# Mutating a nanobody against a bacterial DUF5615 domain-containing protein

The nanobody covers a mixed surface on this bacterial DUF5615 domain-containing protein. Aromatic and aliphatic side chains from a helix and nearby strands form a hydrophobic patch, bordered by polar loops and a short helix near the C-terminus.

Target sequence: MSILKIYLNENLSWKISKALRECGYDVVSSHETGMNAEEDDIQFEFAVSEKRAVVTNNFADFVKLCSEYSSSGKDHYGVIFTTKYTTSEIIRRLRILLKTMTAEQLKNQIRWLNEFD

Starting nanobody (VHH): QVQLVESGGGVVQPGRSLRLSCAASGSTLDNYYLGWYRQAPGKQRELVASIFTTTGLINYADSVKGRFTISRDNSKNTMYLQMNSLKPEDTAVYYCYALDLSLVLTRPAGDVGYWGQGTQVTVSS

Numbering is sequential along each chain and follows no antibody scheme. All structures and outcomes here are computed predictions, not laboratory measurements.

In the starting model, CDR2 lies against the target's V63, F81, I110 and W112, while CDR3 reaches F59, T83, Y85 and N114. The nanobody's framework meets the target's Q109, R111 and E115. Each design is built on and compared with the template, meaning the best design so far. Mutations are always in the nanobody.

## Y33F

Y33, in CDR1, rests against the target's W112. Removing its hydroxyl is predicted to destabilize the complex, so the template keeps tyrosine.

F33 still meets W112, but the nanobody's L99 loses contact with the target's T83. The hydroxyl has no hydrogen bond to the target, so any benefit may be indirect, perhaps in positioning neighboring side chains.

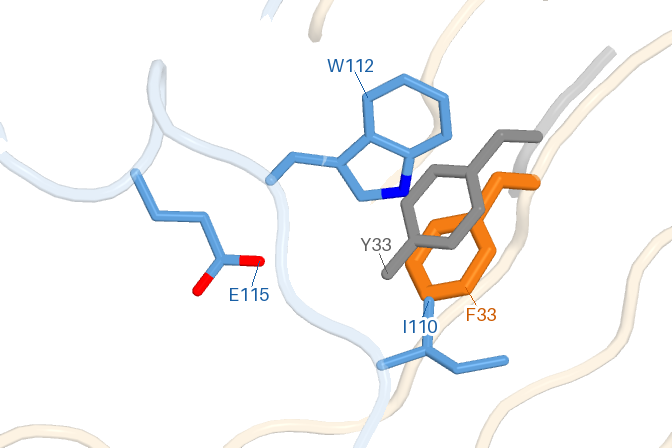
Y33F beside target residues I110, W112 and E115, with the old side chain gray, the new one orange and the target's residues blue. In every panel, a dashed line is a polar contact in that particular model; the discussion ignores those that don't recur across predictions.

## G110D

G110 sits in CDR3 and has no consistent contact with the target. With aspartate here, predicted binding is much stronger, and this design becomes the template.

D110 has no consistent contact in this model either. Nearby, the nanobody's A109 moves from the target's Y85 to T83 and N114, and its N59 gains contact with the target's I110. Replacing a flexible glycine may favor a useful loop shape, but direct contacts don't explain the gain.

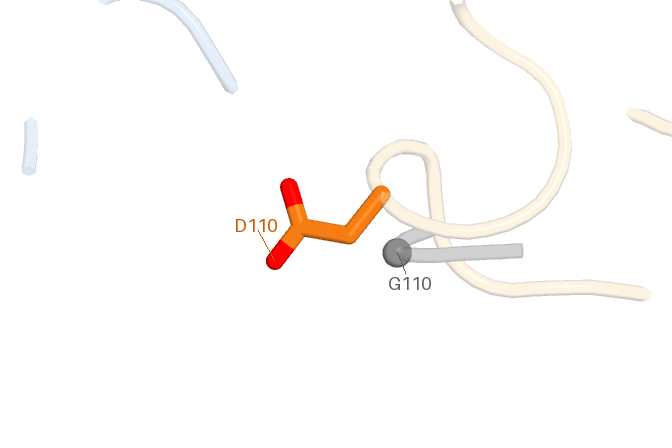
G110D, with no target residue close enough to be drawn.

## Y97R

Y97, at the base of CDR3, hydrogen-bonds to the target's N114. Arginine is predicted to destabilize the complex severely and is dropped.

R97 only grazes the target's W112, N114 and E115. Farther along the loop, V104 loses its contact with the target's T83 and its backbone hydrogen bond to K84. A flexible, charged chain probably supports CDR3 less well than the ring does.

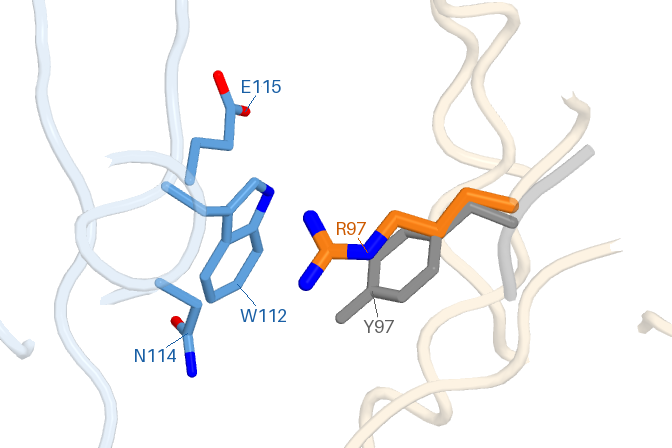
Y97R with target residues W112, N114 and E115.

## Y33L

This design replaces the CDR1 ring that leans on the target's W112 with a branched aliphatic chain. Predicted binding is much weaker, and Y33 stays.

L33 still touches W112, while the nanobody's N59 loses its hydrogen bond to the backbone of the target's N108. Since phenylalanine costs less than leucine, both the flat ring and the hydroxyl appear to contribute.

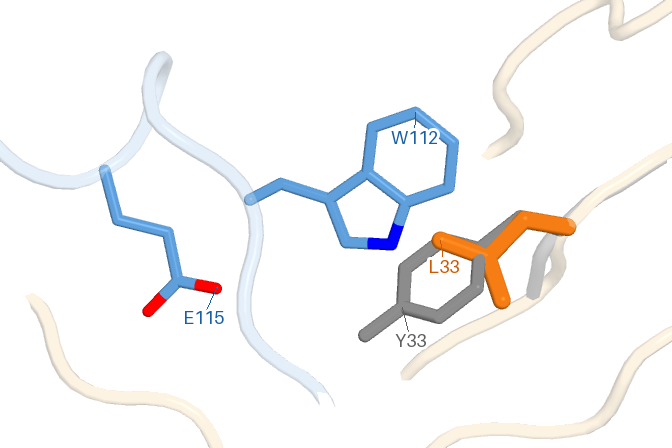
Y33L with target residues W112 and E115.

## Y97M/L101F

In the template's CDR3, Y97 hydrogen-bonds to the target's N114, and L101 touches F59 and W112. Together the mutations are predicted to destabilize the complex greatly, and neither is kept.

M97 makes no lasting target contact, and F101 holds W112 but loses F59. The backbone bond from the nanobody's V104 to the target's K84 also disappears. Either the missing tyrosine or the bulkier residue at 101 could be responsible.

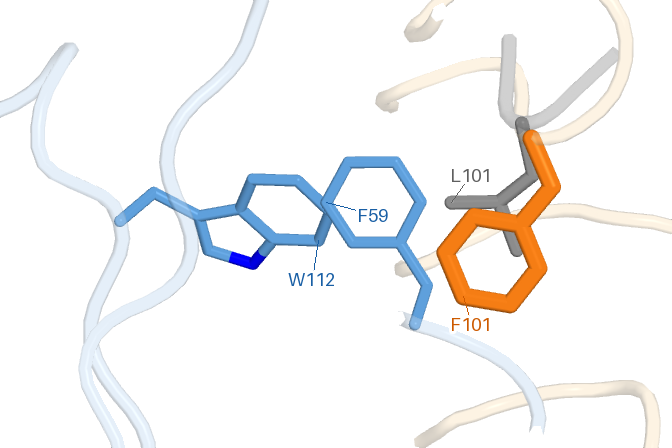
The L101F mutation with target residues F59 and W112.

## G113D

G113, near the end of CDR3, has no stable contact with the target. Aspartate is predicted to stabilize the complex and joins G110D in the template.

D113 hydrogen-bonds to the target's N114, while the nanobody's Y97 gives up its own bond to that residue. The backbone bond to the target's K84 passes from V104 to A109, and the nanobody's V112 now touches T83. A carboxylate is a good acceptor for an asparagine amide, which plausibly helps anchor this end of the loop.

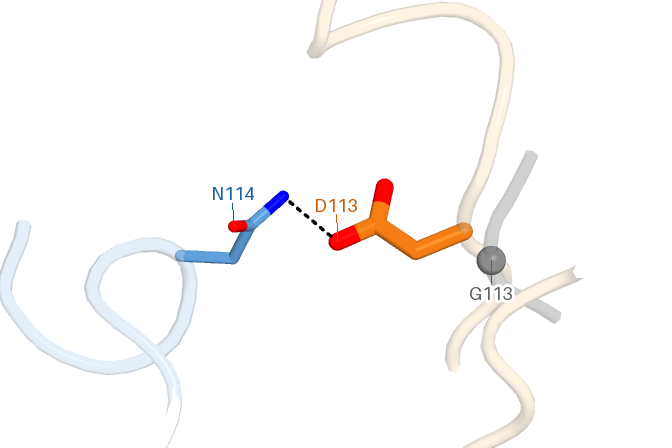
G113D with target residue N114.

## Y97D

In the updated template, Y97 only brushes the target's N114. Changing it to aspartate makes predicted binding far weaker, so tyrosine remains.

D97 has no persistent target contact. The nanobody's A109 loses its backbone bond to the target's K84, though V104 regains one, and V112 leaves T83. Every design lacking Y97 fares badly, even once its hydrogen bond is gone, which suggests that the ring has a structural role.

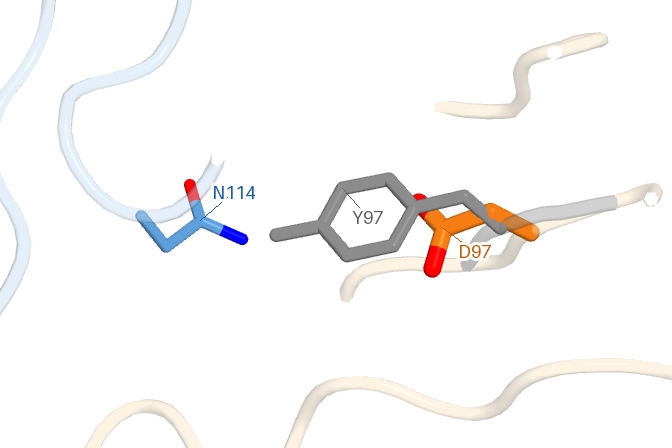
Y97D with target residue N114.

## T106I/A109I

Both positions are in CDR3. T106 lightly touches the target's K84, while A109 bonds to the K84 backbone and lies against Y85. Predicted binding is essentially unchanged with two isoleucines, and the template stands.

I106 forms a backbone hydrogen bond to K84, and I109 contacts the target's T83 and N114. However, the nanobody's V112 loses T83, and Y97 replaces D113 as the partner of N114. The loop seems to trade one set of contacts for a comparable one.

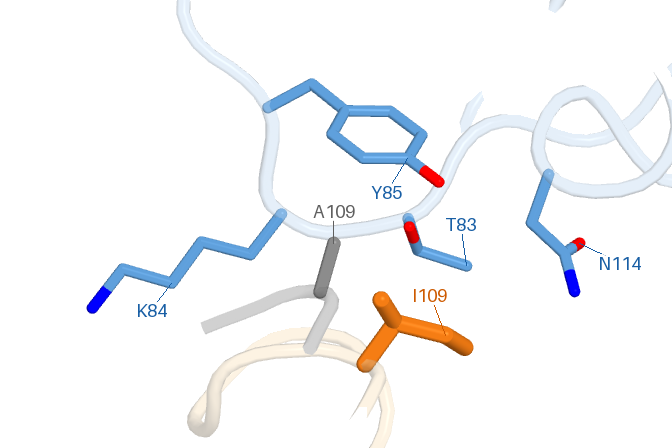
The A109I mutation with target residues T83, K84, Y85 and N114.

## L57I

L57, in CDR2, contacts the target's S67 and I110. Its isomer leaves the predicted stability of the complex about the same and is not carried forward.

I57 keeps S67 and exchanges I110 for V63, while the nanobody's N59 loses its hydrogen bonds to the backbone of the target's N108 and I110. Either aliphatic shape seems acceptable here, though the contacts don't explain why the lost bonds cost so little.

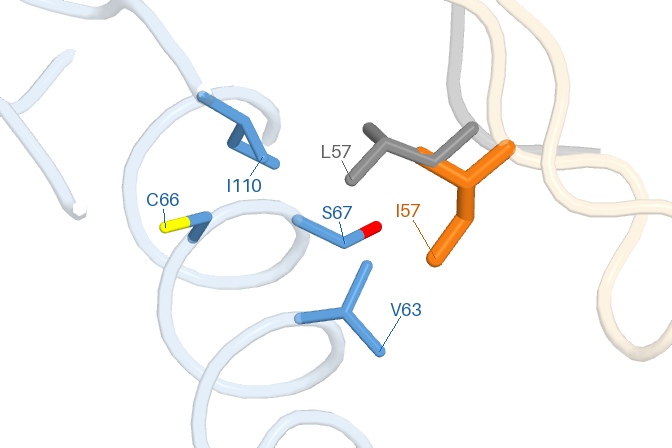
L57I with target residues V63, C66, S67 and I110.

## V104R

V104, in the middle of CDR3, nestles against the target's F59, T83 and W112. Arginine gives weaker predicted binding, and the template is retained.

R104 still touches F59 and W112 and adds a backbone bond to K84, while the T83 contact passes to the nanobody's L99. A long, charged side chain may be awkward to accommodate beside these aromatic rings.

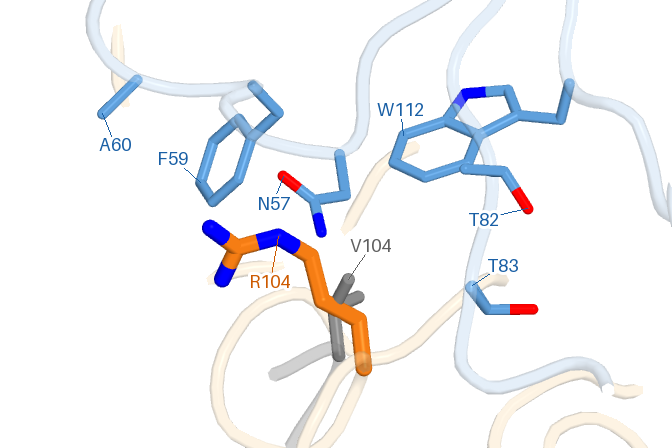
V104R with target residues including F59, T83 and W112.

## L101A/L105E

Within CDR3, L101 bridges the target's F59 and W112, and L105 skims N57 and K84. This pair is predicted to destabilize the complex sharply and is discarded.

A101 reaches only F59, and E105 makes just glancing contacts, with no salt bridge to K84. The nanobody's F52 also slips away from the target's F81 and W112. Shrinking one leucine and charging the other probably loosens the hydrophobic cluster, but their shares can't be separated.

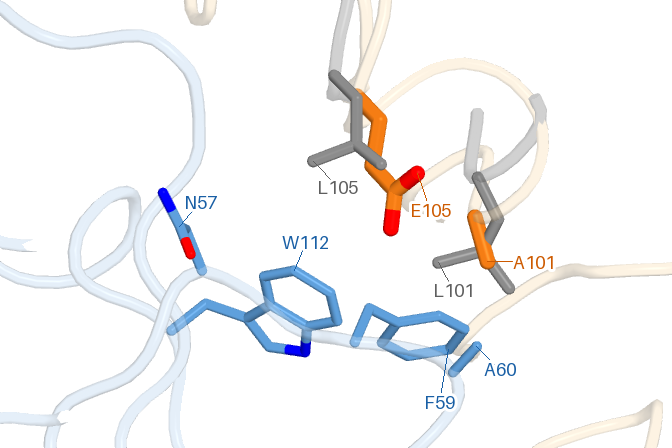
L101A/L105E with target residues including N57, F59 and W112.

## F52S

F52, in CDR2, sits among the target's V63, F81, I110 and W112. Predicted binding becomes far weaker with serine, so phenylalanine stays.

S52 holds none of those contacts, and the nanobody's N59 loses its bond to the backbone of the target's N108. A small polar side chain likely leaves this hydrophobic pocket unfilled.

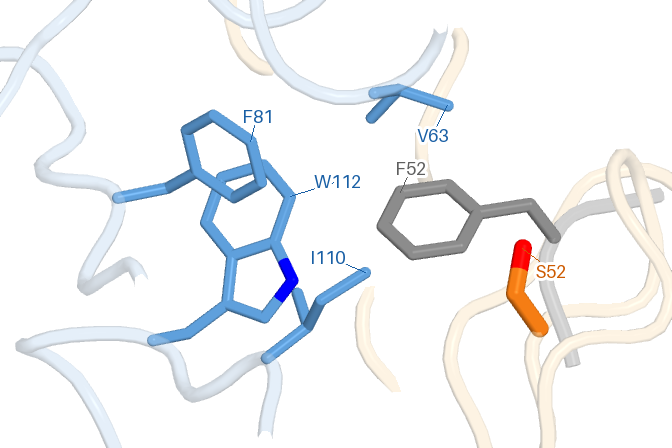
F52S with target residues V63, F81, I110 and W112.

## F52P/V112L

F52 occupies that same pocket, while V112 in CDR3 touches the target's T83. The combination is predicted to destabilize the complex heavily, and the template is unchanged.

P52 touches the target's I110 and makes a backbone hydrogen bond to W112, but L112 has no reliable contact. The pose shifts, with the nanobody's L101 and V104 both leaving the target's F59. Given the serine result, losing the ring could be sufficient, although V112L may contribute.

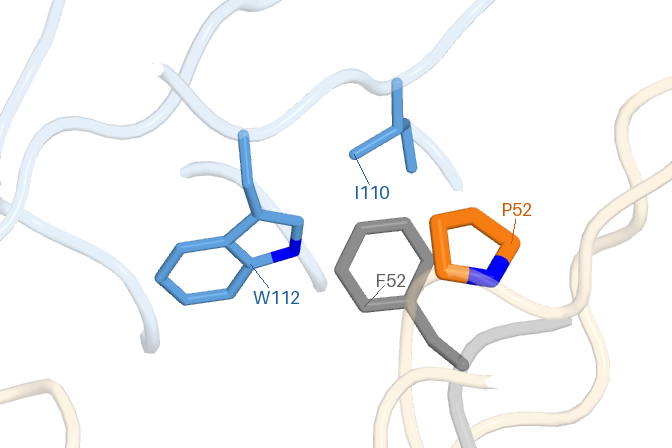
F52P with target residues I110 and W112, the old binder overlaid on the new pose.

## R107W

R107, in CDR3, makes only marginal contact with the target's K84. Tryptophan has little net effect on predicted binding and is not adopted.

W107 spreads across the target's K84, Y85 and T86, but the nanobody's A109 loses its backbone bond to K84. The added surface may simply offset that loss.

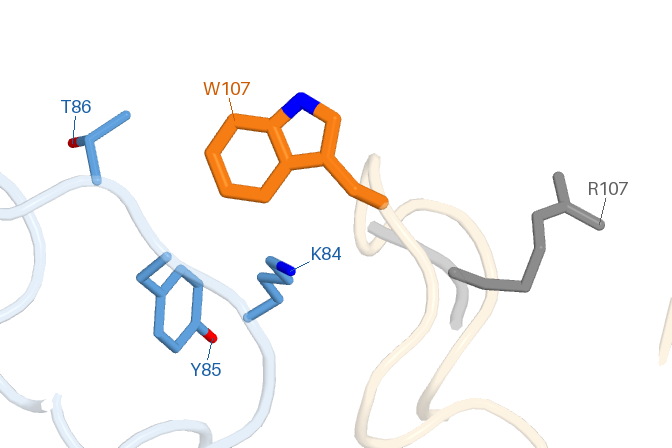
R107W with target residues K84, Y85 and T86.

## V104A/A109G

In CDR3, V104 touches the target's F59, T83 and W112, while A109 contacts Y85 and bonds to the K84 backbone. Trimming both is predicted to stabilize the complex, making this the new template.

A104 retains F59, and both A104 and G109 form backbone hydrogen bonds with K84. The G109 backbone also bonds to the target's N114. Meanwhile, the nanobody's L99 gains T83 and N114, and L105 gains F59. Smaller side chains may let the loop settle closer, though neither mutation is tested alone.

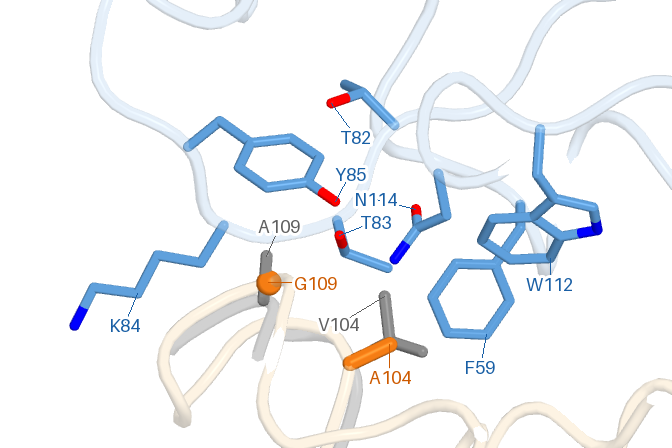
V104A/A109G with target residues including F59, T83, K84, Y85 and N114.

## V112L

The nanobody's V112 rests on the target's T83. When it alone changes to leucine, predicted binding is weaker, so valine is kept.

L112 still reaches T83, but neighboring D113 loses its hydrogen bond and close contact with the target's N114. The longer side chain probably nudges this stretch of CDR3 out of position.

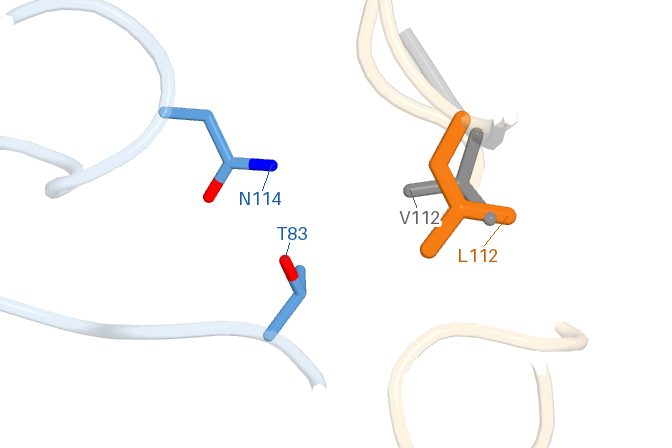
V112L with target residues T83 and N114.

## T106D

T106, in CDR3, sits at the fringe of the target's K84. With aspartate, predicted binding is about the same, and the template keeps threonine.

D106 remains just as peripheral and forms no salt bridge. An opposite charge nearby seems to offer little unless the side chains actually pair.

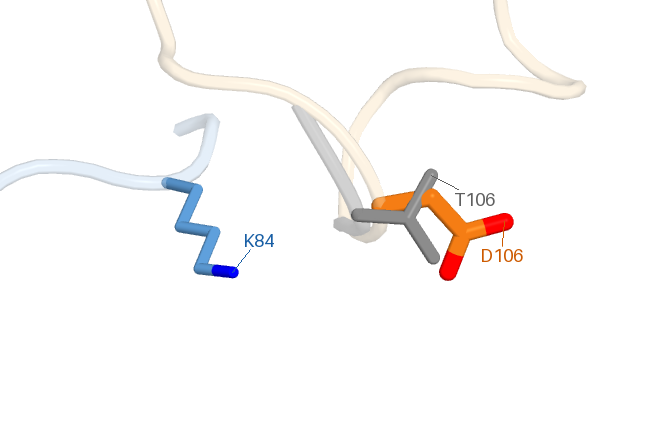
T106D with target residue K84.

## The overall best design

The best design carries V104A/A109G/G110D/G113D, all in CDR3. Its interface is modelled with confidence, and its predicted binding is much stronger than that of the starting nanobody.

Final sequence: QVQLVESGGGVVQPGRSLRLSCAASGSTLDNYYLGWYRQAPGKQRELVASIFTTTGLINYADSVKGRFTISRDNSKNTMYLQMNSLKPEDTAVYYCYALDLSLALTRPGDDVDYWGQGTQVTVSS

In this model, the nanobody's D110 hydrogen-bonds to the target's Y85 and forms a salt bridge with R93. Neither contact is established when G110D first appears, so they may depend on the later changes to the loop.

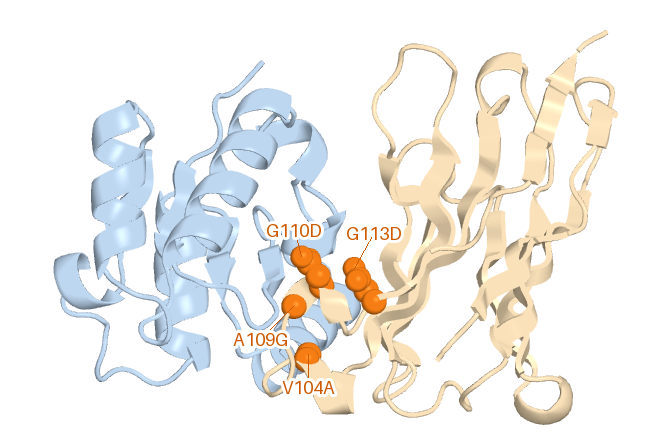
The final complex, with the target pale blue, the binder pale orange and side chains that differ from the start as orange spheres.

## What this target wants from a binder

The predictions favor a well-filled hydrophobic center. The nanobody's F52 supplies a ring to the pocket formed by the target's V63, F81, I110 and W112, and Y33 supplies another against W112. Leucines at 99, 101 and 105 cover the target's T83, W112 and F59, although their individual importance is not isolated. Tyrosine is also preferred at 97, probably to support CDR3.

Around that center, the models favor close polar contacts. The small A104 and G109, tested as a pair, accompany backbone bonds to the target's K84. Aspartate suits position 110, facing Y85 and R93, and position 113, facing N114. The nanobody's Y37, N59 and Y60 provide further hydrogen bonds, to the target's E115 and its N108 to I110 segment, but are never mutated.

The predictions argue against replacing Y33, F52 or Y97, putting arginine at 104, or lengthening V112 to leucine. Positions 57, 106 and 107 tolerate the substitutions tried without a clear gain, so extra contact alone does not ensure stronger predicted binding.